Designing a minibinder for an Rv2525c-like domain

A tyrosine stands out from a helix of the target, a bacterial Rv2525c-like glycoside hydrolase-like domain-containing protein. Leucines, an isoleucine and two arginines lie along the same helix, and a 63-residue helical minibinder sits against them. Every structure and binding outcome here comes from computation, and none is measured.

Target sequence: MPNGFDTVQNCAANANAIRNAQYDFVARYLSIDLYDDPPHPKVIGRDEANAIWNAGLKLVLVYEDAPSSCDYFSALRGYIDGLRAATQAGDLGARNGGLYFTVDYDAPAADIDGCITSYFHGVASGVAAAGNGNRRYGIGVYGSGSTCRAMQQAGLVQYTWLANSAGWSGYDPSRPWSIVQQAQTTISLDCGTMHVDPDTASANFGAFVPPAAG

Starting binder: MTKEEKKEKAIKLLELILKGNEENKKKFVEEIKSLSDEEVDVVREVFKDYGIKSGNEELLKFV

Structure prediction before any mutation:
């Protein structure tokens, strides 16, 4: 099973050490904050993506601004997030993978069936808009087991990423998820330590490999 | 940007989506991609108000 982690830390300087520690992938963030001055530290840029790929790591991309209540989620917000995420992924040179969107709370069924469903319809439209009506990326969801299952059953996502929150609805890491998040930890590398959320993945979890030459 | 300036921008975006031709769709995509969070909140407010007043159910589902 592929083994990796998600982190808010830039991996460019550490990418070779991460691969030498036998990790297969890292997950990094897309966000509106890419163009802040200075850029927000969690957001991946082209130089970091290239360093990750040059080290032989796969890259998972996740879009996140502040998705912790139903008030955030709407079809409009999903359209904007999907459009931004697909634009940023294209600017990195990312091809033939999926983009994850986050539902970062224990969403009740009413939110899942309402605002969150509307949001993921919007995400699909936004990703398509970035490709001139052609969806070039799969769509994934990070969240509770209940949220992930519902979005997958509705056909709105192709990838699921189970949050490491045992008290959240539908938490069952033994079920077939694309990615299962594990408890936060500090890892030791040749170059120092990193604070990470470890992840295990299925064979097809929407990760990006180095783009083809040319 | 003042709230009034954000409302004017949101009304222009609304006009683009209501006309629905390919040129206006391209303009909409370019404009909406760069909005601040505060601008998105105003767009949602303006679109919702118009959707309620006009009975435009498709627009109301969007917001």
């Amino acid at each position: 099973m592929p083994n990796g982690f998600d982190t808010v830390q830039n991996c460019a300087a550490n990418a070779n050490a991460i691969r030498n520690a036998q990790y297969d992938f890292v997950a990094r963030y897309l966000s509106i904050d890419l163009y802040d001055d200075p850029p927000h530290p969690k957001v991946i840029g082209r130089d970091e993506a290239n360093a990750i790929w040059n080290a032989g790591l796969k890259l998972v991309l996740v879009y996140e601004d502040a998705p912790s209540s139903c008030d955030y989620f709407s079809a409009l917000r999903g359209y904007i997030d999907g459009l931004r995420a697909a634009t940023q992924a294209g600017d990195l040179g990312a091809r033939n993978g999926g983009l994850y969107f986050t539902v970062d709370y224990d969403a009740p069924a009413a939110d899942i069936d309402g605002c969150i469903t509307s949001y993921f319809h919007g995400v699909a439209s936004g990703v398509a808009a970035a490709g001139n009506g052609n969806r070039r990326y799969g769509i994934g969801v990070y969240g509770s087991g209940s949220t992930c299952r519902a979005m997958q059953q509705a056909g709105l996502v192709q990838y699921t990423w189970l949050a490491n929150s045992a008290g959240w609805s539908g938490y069952d890491p033994s079920r077939p998820w694309s990615i299962v998040q594990q408890a936060q930890t500090t890892i030791s590398l040749d170059c120092g330590t990193m604070h990470v959320d470890p992840d295990t993945a299925s064979a097809n979890f929407g990760a990006f490999v180095p783009p083809a030459a040319g | 940007m003042t709230k009034e300036e954000k409302k004017e921008k949101a009304i222009k975006l609304l006009e683009l989506i209501l006309k629905g031709n390919e040129e206006n769709k391209k303009k909409f995509v370019e404009e909406i991609k760069s909005l601040s969070d505060e601008e998105v909140d105003v767009v949602r407010e303006v679109f919702k108000d118009y959707g309620i007043k006009s009975g435009n159910e498709e627009l109301l589902k969007f917001v």

Each step adds mutations to the template, meaning the best design so far, which at first is the starting binder. Mutations always refer to the binder.

1. Binder Phe28 rests against target Tyr79, while binder Asp37 forms a salt bridge with target Arg77 and lies near the like charge of target Asp65. Following F28V/D37Q, how does predicted binding compare with the template's? Result: It is predicted to be far worse, and the template stays. The variant cannot be placed reliably on the target. Valine has less reach than phenylalanine and glutamine has no charge, so either mutation could remove a useful contact.

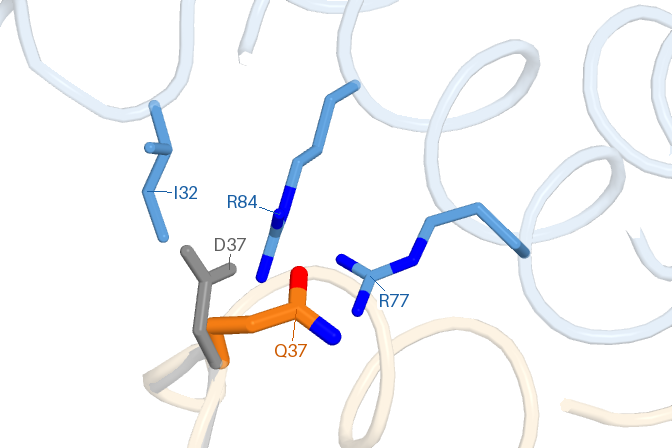
D37Q laid onto the template's pose, with the old side chain gray, the new one orange, and target Ile32, Arg77 and Arg84 blue. These views use one predicted model apiece and draw its polar contacts as dashes; a bond that most other predictions lack is treated as absent in the text.

2. D37F/F62L replaces the same aspartate along with binder Phe62, which touches target Ala75, Leu76 and Tyr79 and shares a backbone hydrogen bond with Leu76. Is this variant expected to be a stronger binder than the template, or a weaker one? Result: A weaker one in the prediction, so it is set aside. Its position on the target is uncertain. Losing the charge at 37, the aromatic ring at 62, or both may account for the drop.

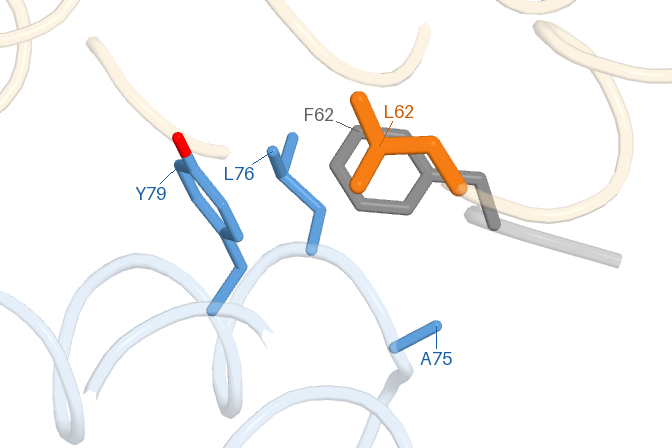
F62L beside target Ala75, Leu76 and Tyr79.

3. F28L/L35Y changes the ring that meets target Tyr79 and a binder loop residue, Leu35, whose backbone hydrogen-bonds to target Arg84. Where does the variant land relative to the template? Result: Below it in computed binding, and neither mutation is kept. No dependable model of the complex emerges. Leucine may cover the tyrosine less well than a flat ring does, and a bulkier residue at 35 might shift the loop.

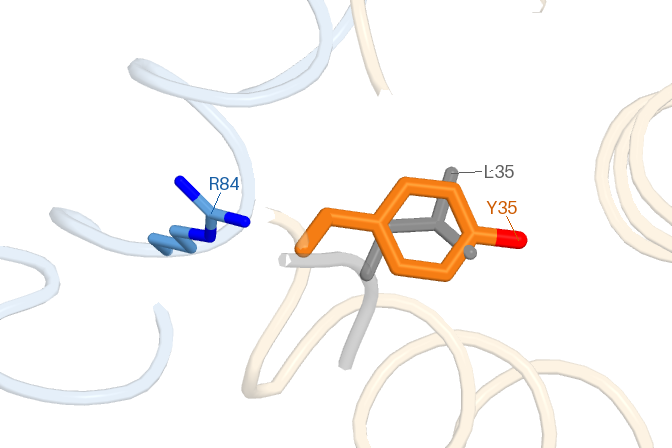
L35Y with target Arg84.

4. Binder Val43 grazes target Leu76, and binder Arg44 leans on that leucine while hydrogen-bonding to the backbone of target Asp71. Binder Phe62 covers target Ala75, Leu76 and Tyr79. How does V43M/R44L/F62Y stack up against the template? Result: Far behind it on predicted binding, so the template holds. The new contacts cannot be read with confidence. Leucine cannot make the arginine's side-chain hydrogen bond, and tyrosine brings a hydroxyl to a largely nonpolar patch, but the three effects cannot be separated.

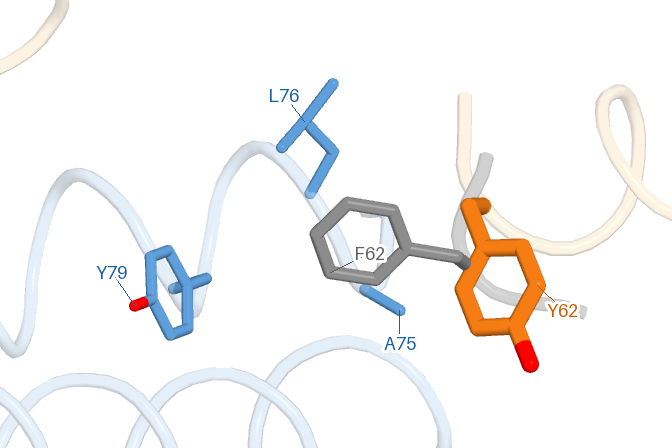
F62Y near target Ala75, Leu76 and Tyr79.

5. Binder Ile32 nestles against target Tyr79 and Ile80, and binder Arg44 reaches target Asp71 and Leu76. Does I32V/R44N improve modelled binding, or is it a liability? Result: It is predicted to be a large liability and is dropped. The binder finds no convincing placement. Both replacements are shorter than the originals, so they plausibly fall short of the target surface.

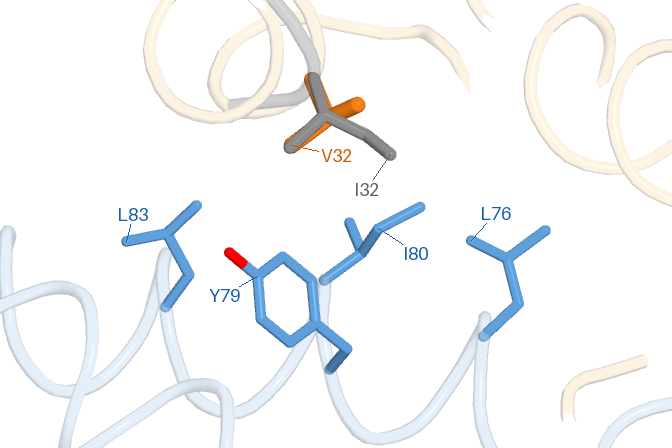
I32V among target Leu76, Tyr79, Ile80 and Leu83.

6. Binder Val29 contacts target Leu83, and binder Val40 contacts target Arg77 and Ile80. Is there any binding penalty from V29I/V40I? Result: None; the prediction is a bonus, and this variant becomes the template. Binder Ile29 keeps target Leu83 and also reaches Ala129, while binder Ile40 keeps the valine's partners. Binder Asp37 no longer sits close to target Asp65. An extra carbon at each position probably fills the interface more snugly, and less charge repulsion may contribute.

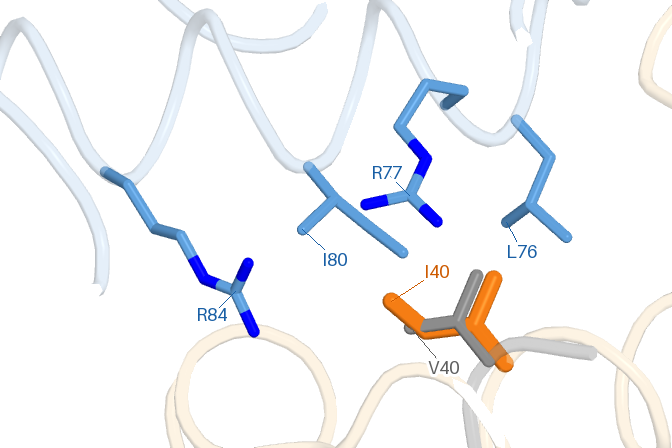
V40I with target Leu76, Arg77, Ile80 and Arg84.

7. Binder Phe28 lies against target Tyr79, whereas binder Ser34 only brushes target Arg84. Following F28L/S34A, how does the binder compare with the template? Result: It is predicted to bind far worse, and the template is unchanged. No trustworthy pose is available. Both variants carrying leucine at 28 have now lost ground, which suggests that the ring matters, although each carries a second mutation.

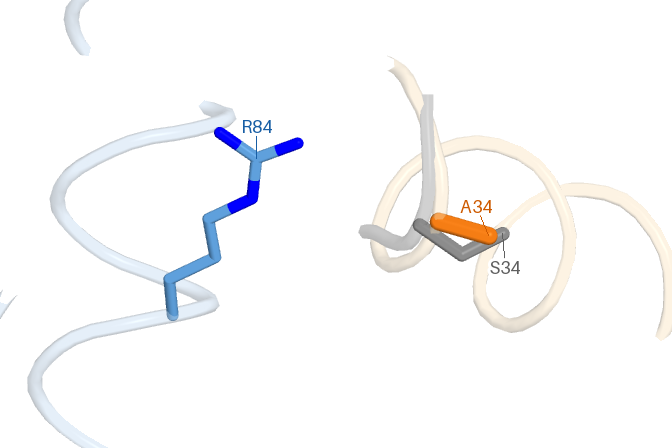
S34A beside target Arg84.

8. F28W/K33I enlarges the ring facing target Tyr79 and replaces binder Lys33, which in this template lies across target Leu83 and Thr87 and bonds to Arg84 through its own backbone. Which better describes the variant, a stronger binder or a weaker one? Result: A far stronger predicted binder, and the new template. Binder Trp28 still meets target Tyr79. Binder Ile33 retains the lysine's contacts and adds packing against target Arg84, although binder Arg44 slips off target Leu76. Isoleucine likely suits this spot because it offers nonpolar surface without putting a positive charge beside an arginine, but this step alone cannot divide the credit.

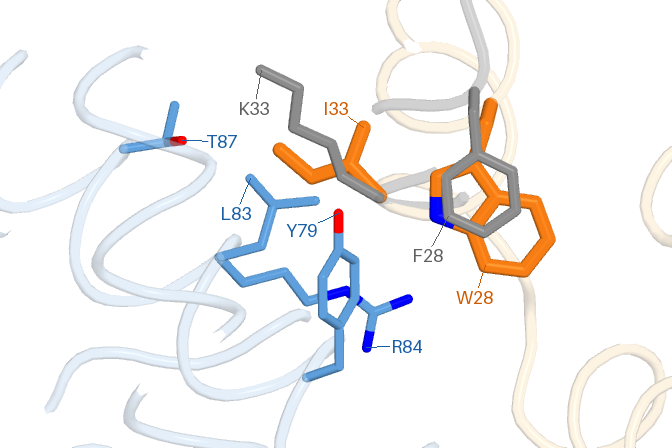
K33I and F28W with target Tyr79, Leu83, Arg84 and Thr87.

9. Binder Ile29 now touches target Leu83, and binder Ile40 sits against target Arg77 and Ile80. Where does I29F/I40F land relative to the template? Result: Far below it in predicted binding, so both isoleucines stay. The rings keep the old partners, with binder Phe29 adding target Ala129 and binder Phe40 adding target Leu76. These contacts do not explain the loss. The rings may be too bulky for spaces that isoleucine already fills.

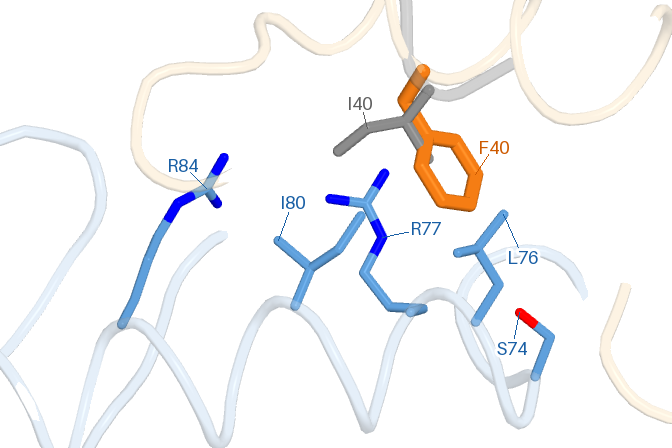
I40F among target Leu76, Arg77, Ile80 and Arg84.

10. W28F/S34K returns the residue facing target Tyr79 to phenylalanine and replaces the serine that skims target Arg84. How does it stack up against the template? Result: Ahead of it on computed binding, and it takes over as the template. Binder Phe28 contacts target Tyr79 and binder Lys34 hardly meets target Arg84, so the contacts offer no clear reason. Tryptophan is evidently not required at 28, which hints that K33I matters in step 8.

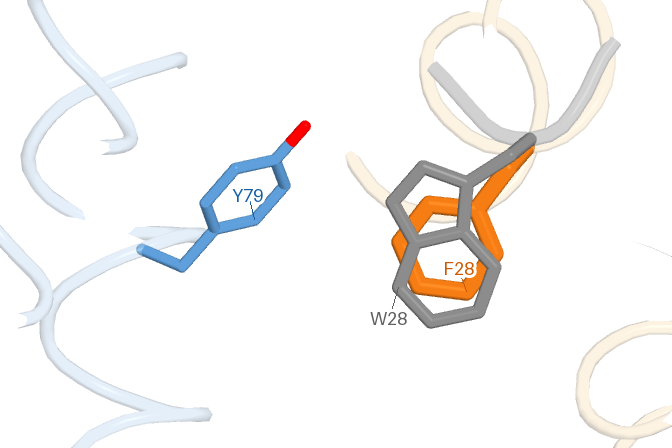
W28F against target Tyr79.

11. Binder Asp37 pairs with target Arg77, and binder Arg44 hydrogen-bonds to the backbone of target Asp71. Does D37F/R44K improve binding, or is it a liability? Result: It is a predicted liability and is not carried forward. Binder Phe37 rests on target Asp65 and Arg77, while binder Lys44 makes only glancing contact with target Ser74 and Leu76. A ring against charged residues seems a poor exchange for a salt bridge, and the lost hydrogen bond may add to the cost.

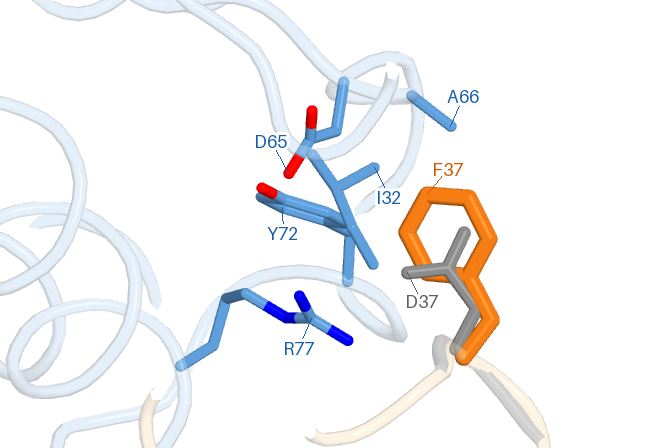
D37F with target Ile32, Asp65, Tyr72 and Arg77.

12. Binder Ile33 fits against target Leu83, Arg84 and Thr87, and binder Ile40 against target Arg77 and Ile80. Following I33W/I40F, how does binding compare with the template's? Result: It is computed to be far worse, and the template stands. The model cannot settle on a bound arrangement. Large rings could hold the helices apart, a reading consistent with the other Phe40 variant in step 9.

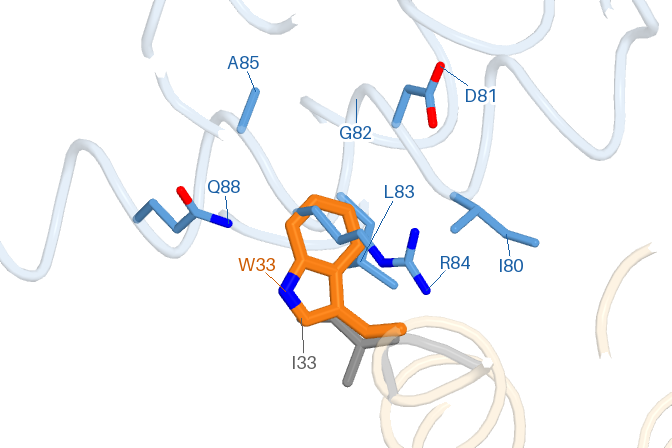
I33W laid onto the template's pose, near target Ile80, Leu83, Arg84 and Gln88.

13. I32Q/D37P alters binder Ile32, now in contact with target Ile80, and the aspartate paired with target Arg77. Is the variant a stronger binder than the template, or a weaker one? Result: A much weaker one by prediction, so it is discarded. Its placement is unreliable. Glutamine puts a polar group at a nonpolar contact, while proline removes the charge and may alter the local backbone.

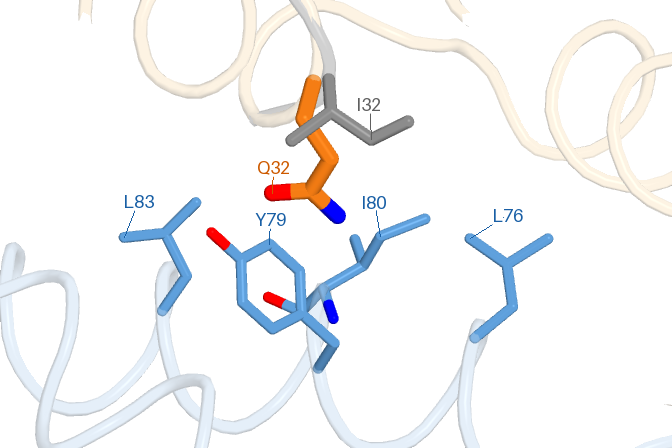
I32Q laid onto the template's pose, with target Leu76, Tyr79, Ile80 and Leu83.

14. Binder Ile17 and Asn21 have no consistent contact with the target, and binder Lys61 just grazes target Ala75. How does I17L/N21D/K61L stack up against the template? Result: Ahead of it in the prediction, and all three mutations join the template. The new residues engage the target no more than the old ones. Elsewhere, binder Val43 settles onto target Leu76, binder Arg44 trades its bond to target Asp71 for packing against Ser74 and Leu76, and binder Phe62 leaves target Ala75. An indirect adjustment of the binder's helices is possible, but the cause is unclear.

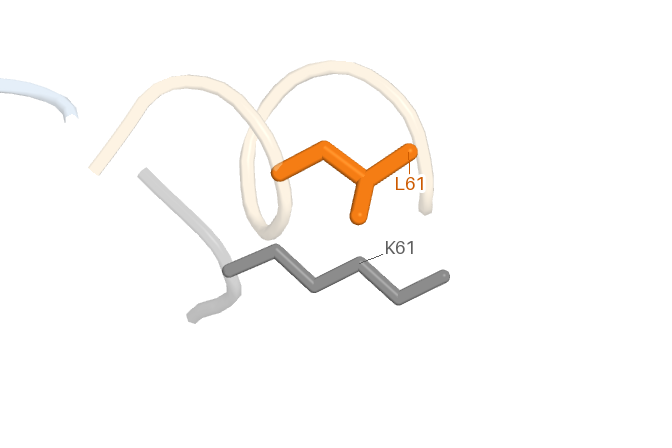
K61L, with no target residue near enough to be drawn.

15. Binder Ile29, Ile32 and Asp37 meet target Leu83, Ile80 and Arg77, respectively. Where does I29L/I32W/D37T land relative to the template? Result: Far below it in modelled binding, leaving the template as it is. The complex is too uncertain to inspect. Tryptophan may overfill position 32, threonine cannot form the salt bridge, and leucine changes the shape at 29; any of these could contribute.

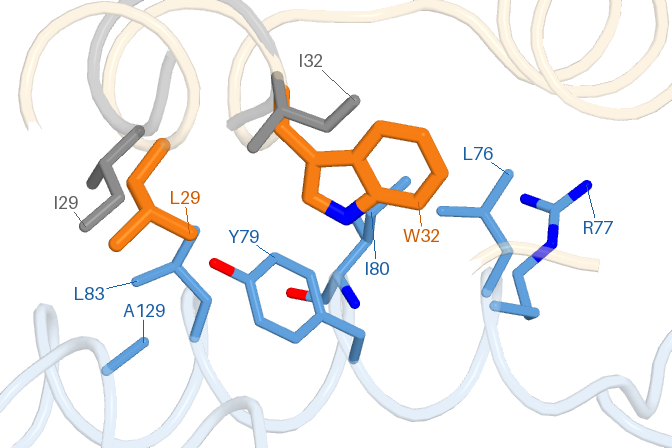
I32W and I29L laid onto the template's pose, with target Tyr79, Ile80, Leu83 and Ala129.

16. I32V/I33F shrinks the residue on target Ile80 and enlarges the one on target Leu83, Arg84 and Thr87. Does it improve binding, or is it a liability? Result: A liability in the computed ranking, so the isoleucines remain. Both positions keep their partners, and binder Phe33 also reaches target Tyr35. Binder Arg44 regains its bond to target Asp71, and binder Phe62 regains target Ala75. The added contacts leave the decline unexplained, though a looser fit at 32 or crowding at 33 is possible.

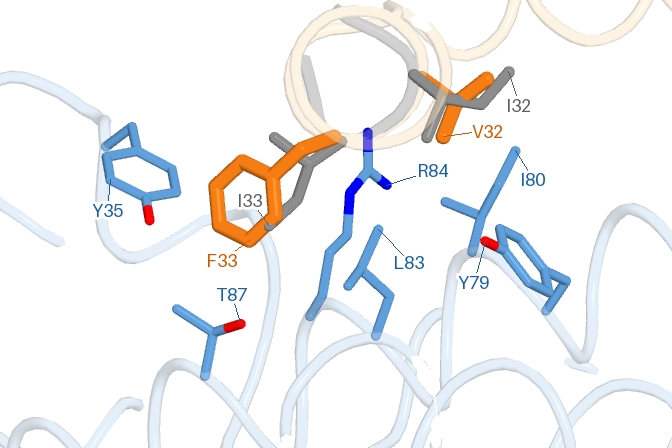
I33F and I32V with target Tyr35, Ile80, Leu83, Arg84 and Thr87.

17. The backbone of binder Leu35 bonds to target Arg84, and the binder's terminal Val63 lightly touches target Ser74, Ala75 and Leu76. Is there any binding penalty from L35Q/V63Y? Result: Yes, a large predicted penalty, and the template is retained. No clear binding geometry results. Leucine may help hold the loop in position, which would also fit step 3, but the bulky terminal tyrosine could equally be responsible.

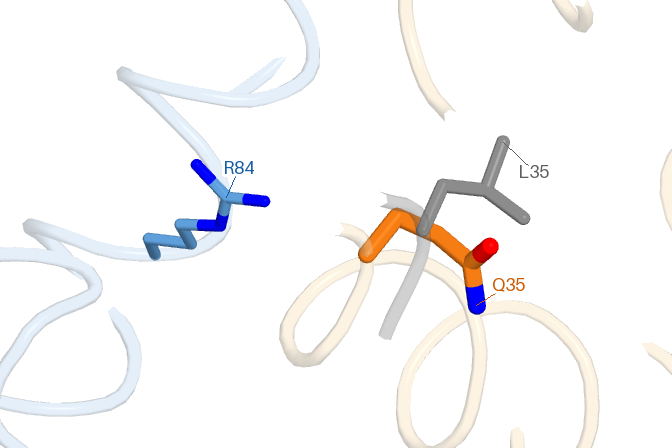
L35Q beside target Arg84.

18. Binder Ile32 rests on target Ile80, while binder Phe62 touches target Leu76 and Tyr79 and shares a backbone hydrogen bond with Leu76. Does I32L/F62V carry any binding penalty? Result: Yes, a heavy one is predicted, and neither mutation is kept. Binder Leu32 touches target Tyr79 and Ile80, but binder Val62 retains only the backbone bond. Binder Phe28 also loses target Tyr79, and binder Arg44 loses target Leu76. The ring at 62 may support the packing around it, although leucine at 32 could also displace its neighbors.

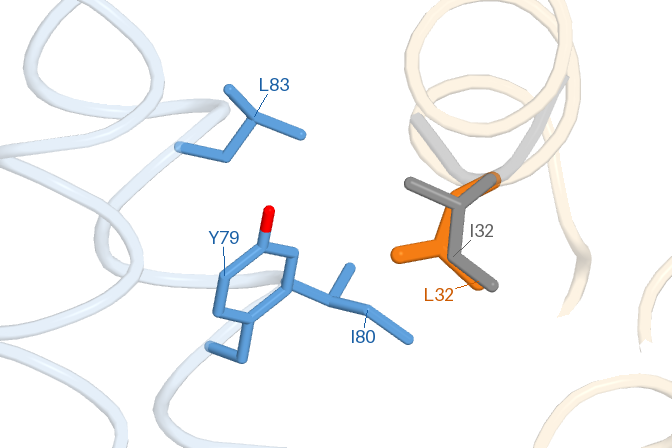
I32L among target Tyr79, Ile80 and Leu83.

The best design overall is the template from step 14, which carries I17L/N21D/V29I/K33I/S34K/V40I/K61L. It is predicted to bind far better than the starting binder, and its interface is modelled with confidence.

Final binder: MTKEEKKEKAIKLLELLLKGDEENKKKFIEEIIKLSDEEIDVVREVFKDYGIKSGNEELLLFV

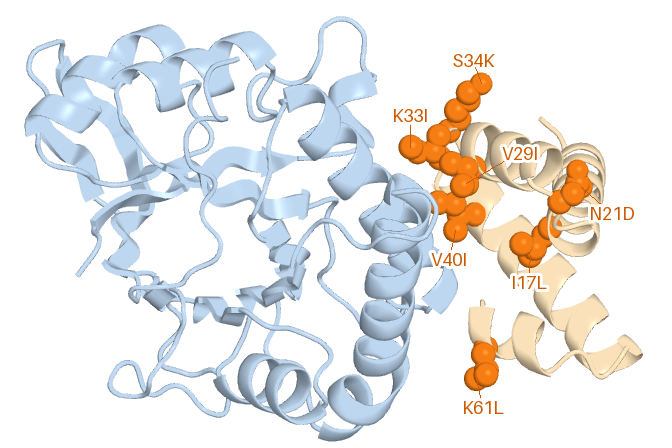
The final complex, with the target pale blue, the binder pale orange, and side chains that differ from the start as orange spheres.

For this target, the predictions favor a closely fitted nonpolar face along target Leu76, Tyr79, Ile80 and Leu83. Aromatic residues at binder positions 28 and 62 meet the tyrosine: phenylalanine or tryptophan serves at 28, and phenylalanine is preferred at 62. Isoleucine is favored at binder positions 29, 32, 33 and 40, which together cover target Arg77, Ile80, Leu83, Arg84 and Thr87. Binder Val43 and Arg44 complete the packing around target Leu76.

The favored designs also keep the salt bridge from binder Asp37 to target Arg77, and the hydrogen bonds from the backbones of binder Leu35 and Phe62 to target Arg84 and Leu76, respectively. The predictions discourage removing the rings at 28 or 62, adding rings at 29, 32, 33 or 40, and replacing binder Ile32, Leu35, Asp37 or Arg44. Because the mutations come in groups, these preferences are inferences, but they point toward matching each side chain to its space, since extra contacts alone do not ensure better predicted binding.